A histidine sits on the first helix of the target, a BolA-like protein from Trypanosomatidae, at a site that also includes nearby strands and loops. The binder is a nanobody. Every structure and every effect on binding described here comes from computation, with nothing measured.

Target: MSSIQNTIVSRIHEAFQPAELEVTEISAEEAKYNVRIVSAAFADVPLIQRHRMVNDLFGEELRSGTIHALSISAKPPPS

Starting nanobody: QVQLVESGGGLVQAGGSLRLSCVVSGSTFDYPAAGWYRQAPGKQRELVAAITLNGKIRYVDSVKGRFTISKDNAKKTVYLQMNSLKPEDTADYFCNLIPAFPNSRMVWGQGTQVTVSS

Here is the predicted structure of the unmutated complex.
Amino acid sequence: MSSIQNTIVSRIHEAFQPAELEVTEISAEEAKYNVRIVSAAFADVPLIQRHRMVNDLFGEELRSGTIHALSISAKPPPS
Amino acid sequence: QVQLVESGGGLVQAGGSLRLSCVVSGSTFDYPAAGWYRQAPGKQRELVAAITLNGKIRYVDSVKGRFTISKDNAKKTVYLQMNSLKPEDTADYFCNLIPAFPNSRMVWGQGTQVTVSS
């Protein structure tokens, strides 16, 4: 089990308690990942702020290059 | 393909106990997270309990001290022990897990109904 996989999944679960979550390793060698999150935490939250909320969970990893790129899809549940 | 089958639901009186089981079949039992969710009629599905690969366990506040999530890797099973059940716990209970890379997408079971009568 990749330690970065566990880090990404566990932090998103803790912060957003998602109804749906998909984490895709685009490239391990380039440290590129994609996250698709459906969470009530994003209700009435503008798109740019949703991306900030997710990026802030991984600030150290993004600065250090443990995560080089993180593509984010963050949506509220359908009402 | 990973498949999840929940069991152990039923009708129980308030104050009673049930143990839910989620048997994982298919090619892998290697996962960064597994959890139990519930959905009452007319409500959104909500997290009940989660367990991650590093052993961190979370519960929604309404079940803390009453419910315990656990796993048995040899049996490829995730459990939810539910004690001191209340009518408010009545719901369909769904197991999920998130498989290993390269695509860690939540996989859901079909659910097991829990009904708590007063």

Numbering is sequential along each chain, with no antibody scheme. Every change is in the binder and is made on the incumbent, the best design so far.

## Variant 1

Binder K56 (CDR2) forms a salt bridge with target E14, and I98 (CDR3) rests against target V9 and L21. Are K56Y and I98S tolerated without loss of affinity?

Prediction: No, affinity is lost. No reliable pose emerges; removing a charge pair, a hydrophobic contact or both could be responsible.

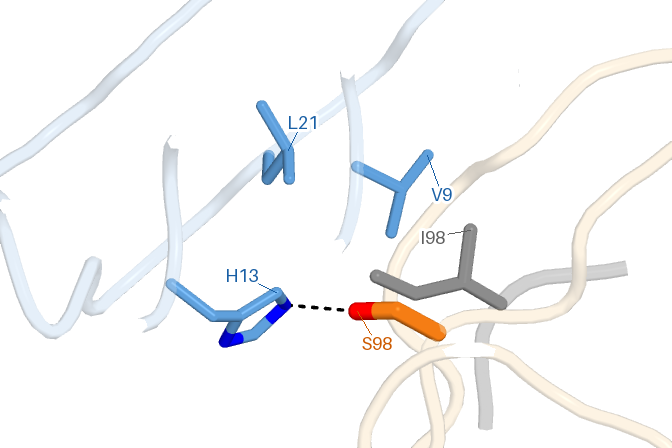
I98S beside target V9, H13 and L21, with the old side chain gray, the new one orange and target residues blue. The close-ups each come from a single predicted structure, whose polar contacts are dashed; the text follows the consensus of the predictions, so the two can differ.

## Variant 2

P32 (CDR1) lies against target N6 and V9. Is a variant with P32L and K56R, at the salt bridge, a poorer binder than the incumbent?

Prediction: Yes, far poorer. Its placement is uncertain, so contacts cannot explain the loss.

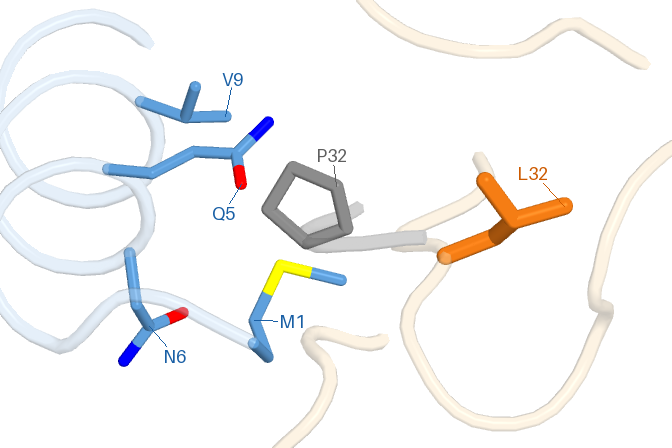
P32L, overlaid on the earlier pose, with target Q5, N6 and V9.

## Variant 3

In CDR3, F101 contacts target E25, while S104 hydrogen-bonds to target Q5 and pairs backbones with V23. Would F101N and S104L hurt the binder's grip?

Prediction: Yes, they would greatly weaken it. No dependable complex forms in the model, and neither change can be singled out.

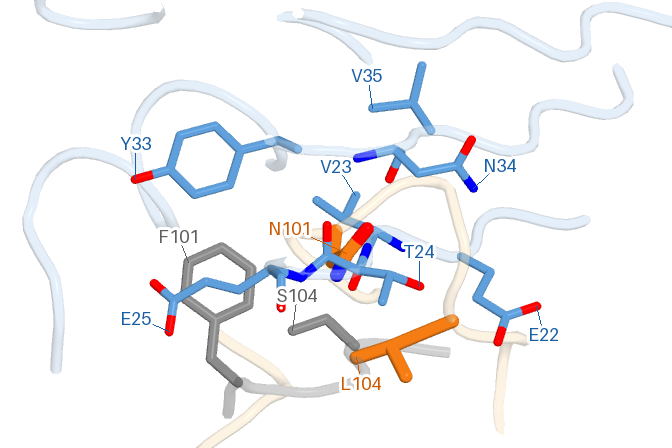
S104L and F101N, overlaid on the earlier pose, with target E22 through E25.

## Variant 4

P102 (CDR3) only grazes target V23 and E25. Does P102R leave affinity intact?

Prediction: No, affinity drops sharply, and the pose is unresolved. Proline may help shape this version of the loop.

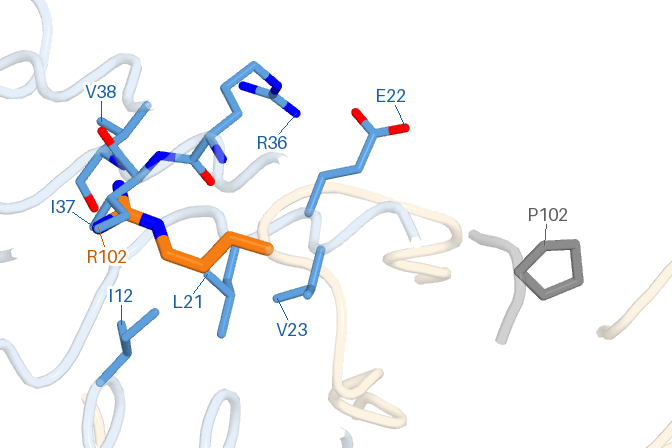
P102R, overlaid on the earlier pose, with target L21, E22 and V23.

## Variant 5

L53 (CDR2) leans on target N6, and F101 on target E25. Would ordering L53H with F101N give me a better binder?

Prediction: No, a much worse one, with no trustworthy pose. F101N has now appeared in two poor variants, though never alone.

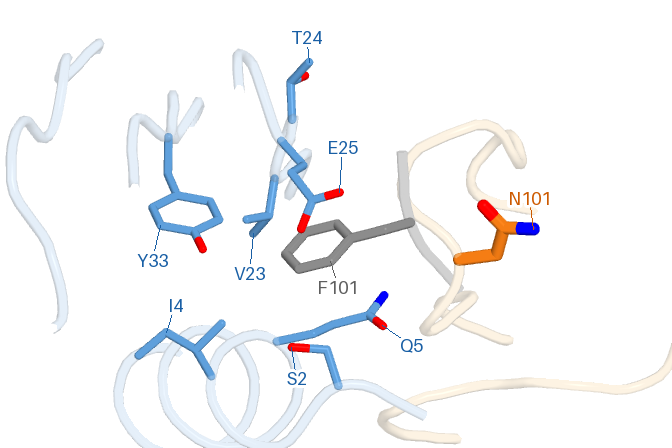
F101N, overlaid on the earlier pose, with target Q5, V23 and E25.

## Variant 6

P99 (CDR3) has no consistent target contact, whereas S104 bonds to target Q5 and V23. Are P99R and S104A tolerated?

Prediction: No, much affinity is lost. The model cannot settle on a pose; a loosened loop or the missing serine hydroxyl might explain it.

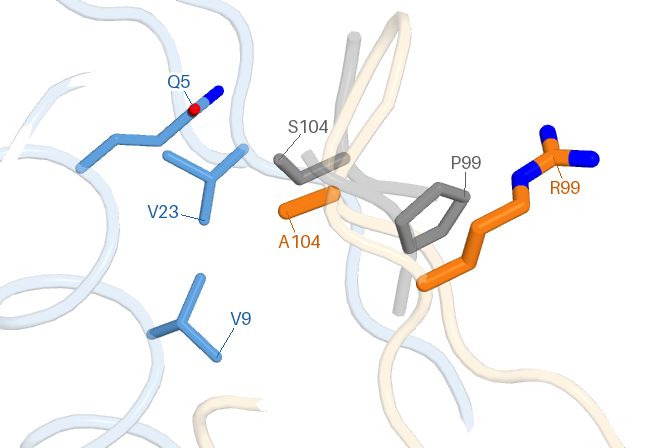
S104A and P99R with target Q5, V9 and V23.

## Variant 7

A33 (CDR1) touches target H13, and T52 (CDR2) just reaches target S10. Do A33I and T52Y make a poorer binder?

Prediction: No, a better one, which becomes the incumbent. I33 covers target V9, S10 and H13, while Y52 lies along S10, H13 and E14 and hydrogen-bonds to H13. Framework Y37 and L47 also gain contact with that histidine. Together, the larger side chains probably fill space along the helix.

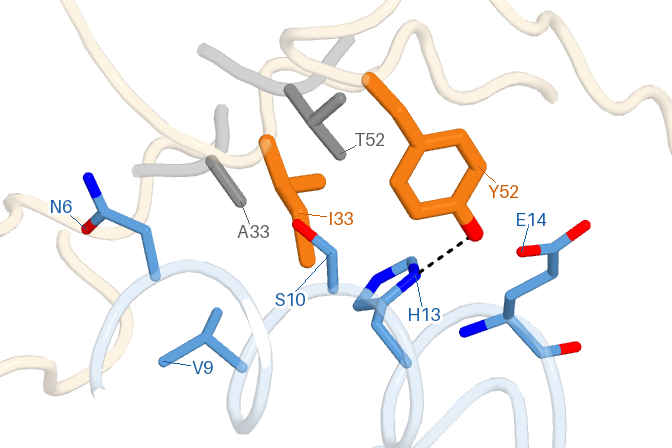
T52Y and A33I with target V9, S10, H13 and E14.

## Variant 8

F101 now only brushes target Q5 and E25. Would F101G hurt the grip?

Prediction: No, it would improve it, and the change is kept. The G101 backbone hydrogen-bonds to target Q5, and neighboring P102 gains a backbone bond with target E25. Glycine's flexibility probably lets the loop settle against the strand.

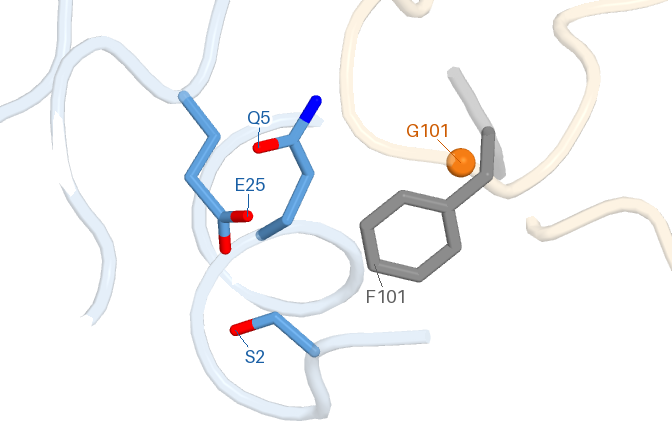
F101G with target S2, Q5 and E25.

## Variant 9

I33 sits on target V9 and H13, and G101 bonds to target Q5. Do I33L and G101R leave affinity intact?

Prediction: No, it falls steeply. The binder docks differently, with L33 grazing target P18 and R101 grazing target Q17 and A40. Either the altered branching or the loss of glycine could spoil the fit.

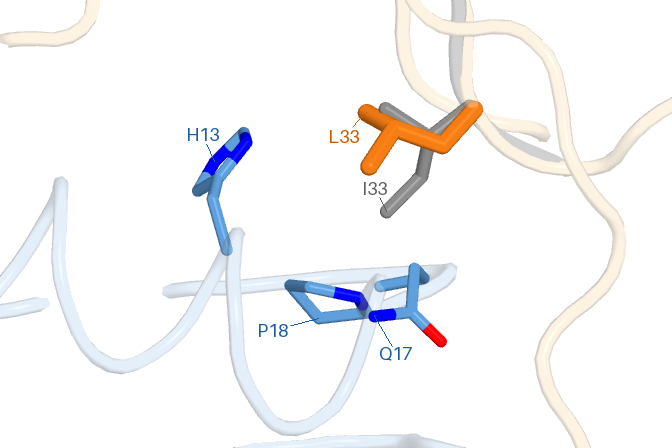
I33L, with the old binder overlaid on the variant's pose, near target H13, Q17 and P18.

## Variant 10

P32 still meets target N6 and V9, and I98 meets target V9 and L21. Would ordering P32L with I98V give me a better binder?

Prediction: Yes, and both changes carry forward. L32 keeps proline's partners, V98 retains only V9, and Y52 slips off target S10, so the contacts do not explain the gain. P32L fared badly in variant 2, suggesting that its context matters.

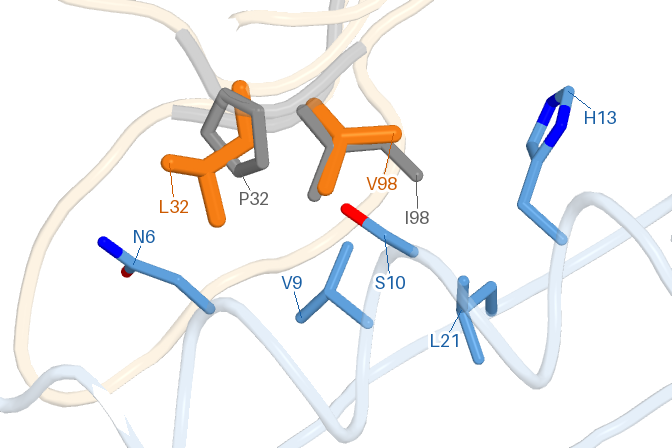
P32L and I98V with target N6, V9 and L21.

## Variant 11

The P102 backbone bonds to target Q5 and E25, while N103 touches and hydrogen-bonds to target E22. Are P102R and N103I tolerated?

Prediction: Yes, affinity even improves, making this the incumbent. R102 keeps those backbone bonds, lies against E25 and adds a hydrogen bond to its backbone. I103 rests on E22 without the hydrogen bond. Unlike in variant 4, arginine has G101 and I103 beside it, which may help it reach this acidic strand.

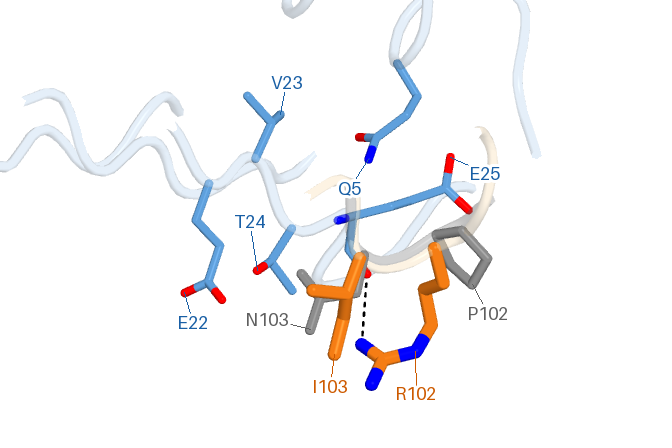
P102R and N103I with target Q5, E22 and E25.

## Variant 12

I57 (CDR2) has no lasting target contact, and S104 now only pairs backbones with target V23. Do I57L and S104V make a poorer binder?

Prediction: No, a roughly equivalent one, so the incumbent stays. L57 remains uninvolved. V104 keeps the pairing and reaches target V9, but V98 loses V9 and K56 packs less against target E14. Gains and losses may cancel.

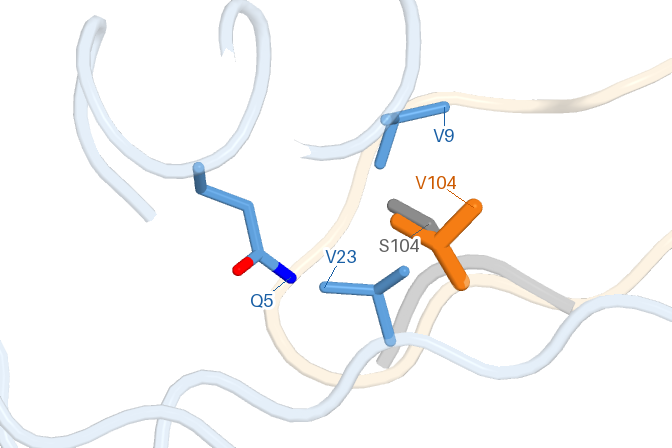
S104V with target Q5, V9 and V23.

## Variant 13

L32 contacts target N6 and V9, while Y52 spans target S10, H13 and E14. Would L32K and Y52H hurt the grip?

Prediction: Yes, severely. K32 keeps its partners and adds a hydrogen bond to target Q5. H52 touches and bonds to S10 but loses H13 and E14. The new bonds apparently cannot replace tyrosine's coverage, though the lysine may also cost something.

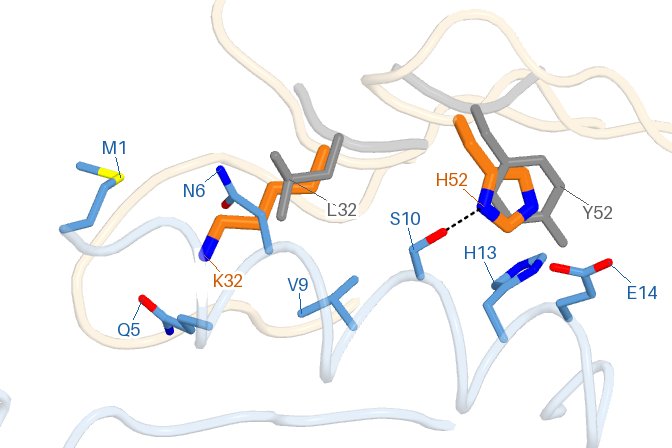
Y52H and L32K with target Q5, V9, S10, H13 and E14.

## Variant 14

I33 and Y52 both press on target H13. Do I33T and Y52T leave affinity intact?

Prediction: No, it drops heavily. The binder shifts elsewhere, with T33 barely reaching target A43 and T52 against target D44. Two threonines are probably too small to hold the helix.

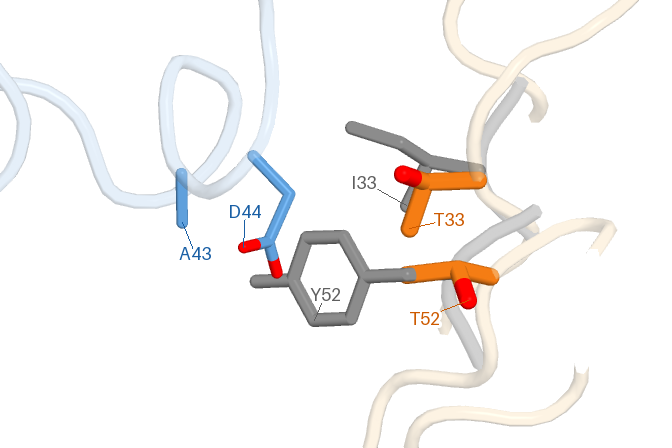
Y52T and I33T, with the old binder overlaid on the variant's pose, near target A43 and D44.

## Variant 15

T28 (CDR1) makes no regular target contact, while K56 lies against target E14 and forms a salt bridge with it. Would ordering T28V with K56R give me a better binder?

Prediction: No, an about equal one, and it is not adopted. V28 stays out of the interface and R56 preserves the bridge, suggesting that either positive residue serves here.

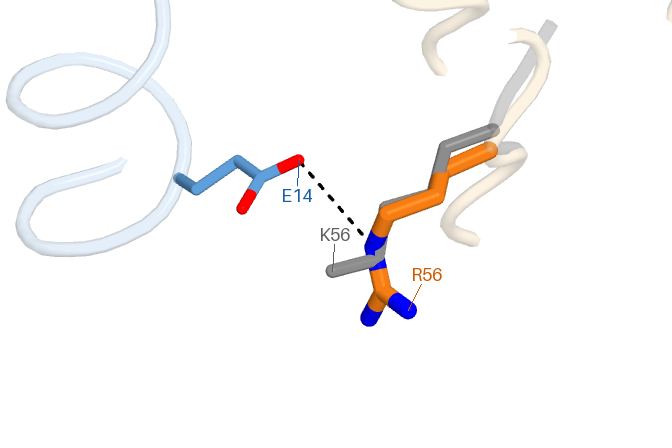
K56R with target E14.

## Variant 16

L32 covers target N6 and V9, and I33 covers target V9 and H13. Are L32T and I33S tolerated?

Prediction: No, the loss is large. T32 retains only V9, and S33 hardly touches H13. Binder Y37 trades its hydrogen bonds to target H13 and P18 for contact with Q17, and L47 leaves H13. Shrinking these CDR1 side chains seems to unseat the framework too.

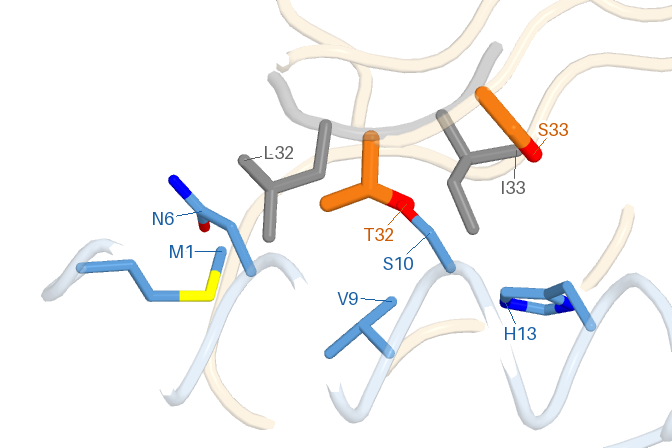
L32T and I33S with target N6, V9 and H13.

## Variant 17

R58 (CDR2) skims target E14, and S104 pairs with the backbone of target V23. Do R58N and S104V make a poorer binder?

Prediction: No, a comparable one, and the incumbent stands. N58 also skims E14. V104 keeps the pairing and adds target Q5 and V9, while V98 again loses V9 and K56 its packing on E14, probably another even trade.

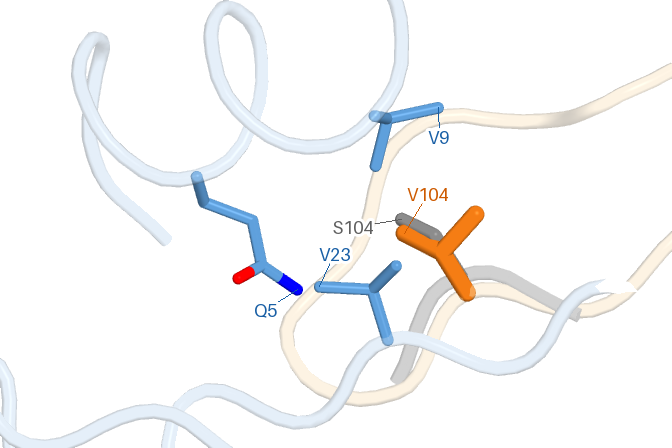
S104V with target Q5, V9 and V23.

## What the target wants

The best design is variant 11, carrying P32L, A33I, T52Y, I98V, F101G, P102R and N103I. It has a confidently modelled interface and is predicted to bind far better than the start.

Final nanobody: QVQLVESGGGLVQAGGSLRLSCVVSGSTFDYLIAGWYRQAPGKQRELVAAIYLNGKIRYVDSVKGRFTISKDNAKKTVYLQMNSLKPEDTADYFCNLVPAGRISRMVWGQGTQVTVSS

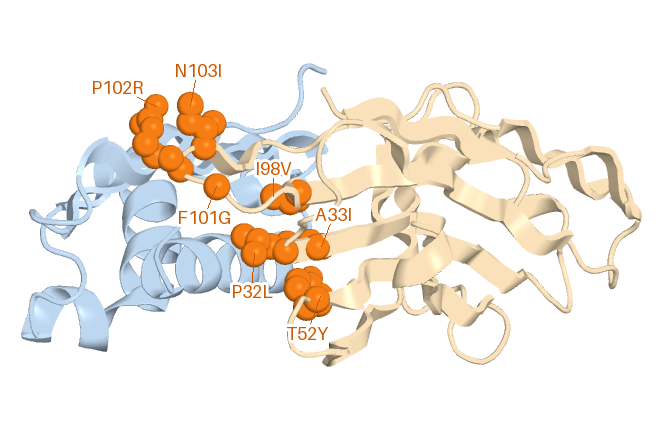
The final complex, with the target pale blue, the binder pale orange and changed side chains as orange spheres.

On the target's helix, the predictions favor hydrophobic cover for V9 from binder L32, I33 and V98. Target H13 is best surrounded by I33, Y52 and framework Y37 and L47, with the tyrosines supplying hydrogen bonds. Target E14 suits lysine or arginine at binder position 56.

Along the target's strand, they favor backbone pairing of binder R102, S104 and M106 with target E25, V23 and L21, respectively. Glycine suits binder position 101, serine or valine fits at 104, and I103 and R105 meet target E22, the arginine through a salt bridge.

The predictions argue against small polar residues at binder positions 32 and 33, giving up Y52, and combining I33L with G101R. Most of this evidence comes from paired changes, and context matters: P32L and P102R each appear in both a much poorer variant and the best one.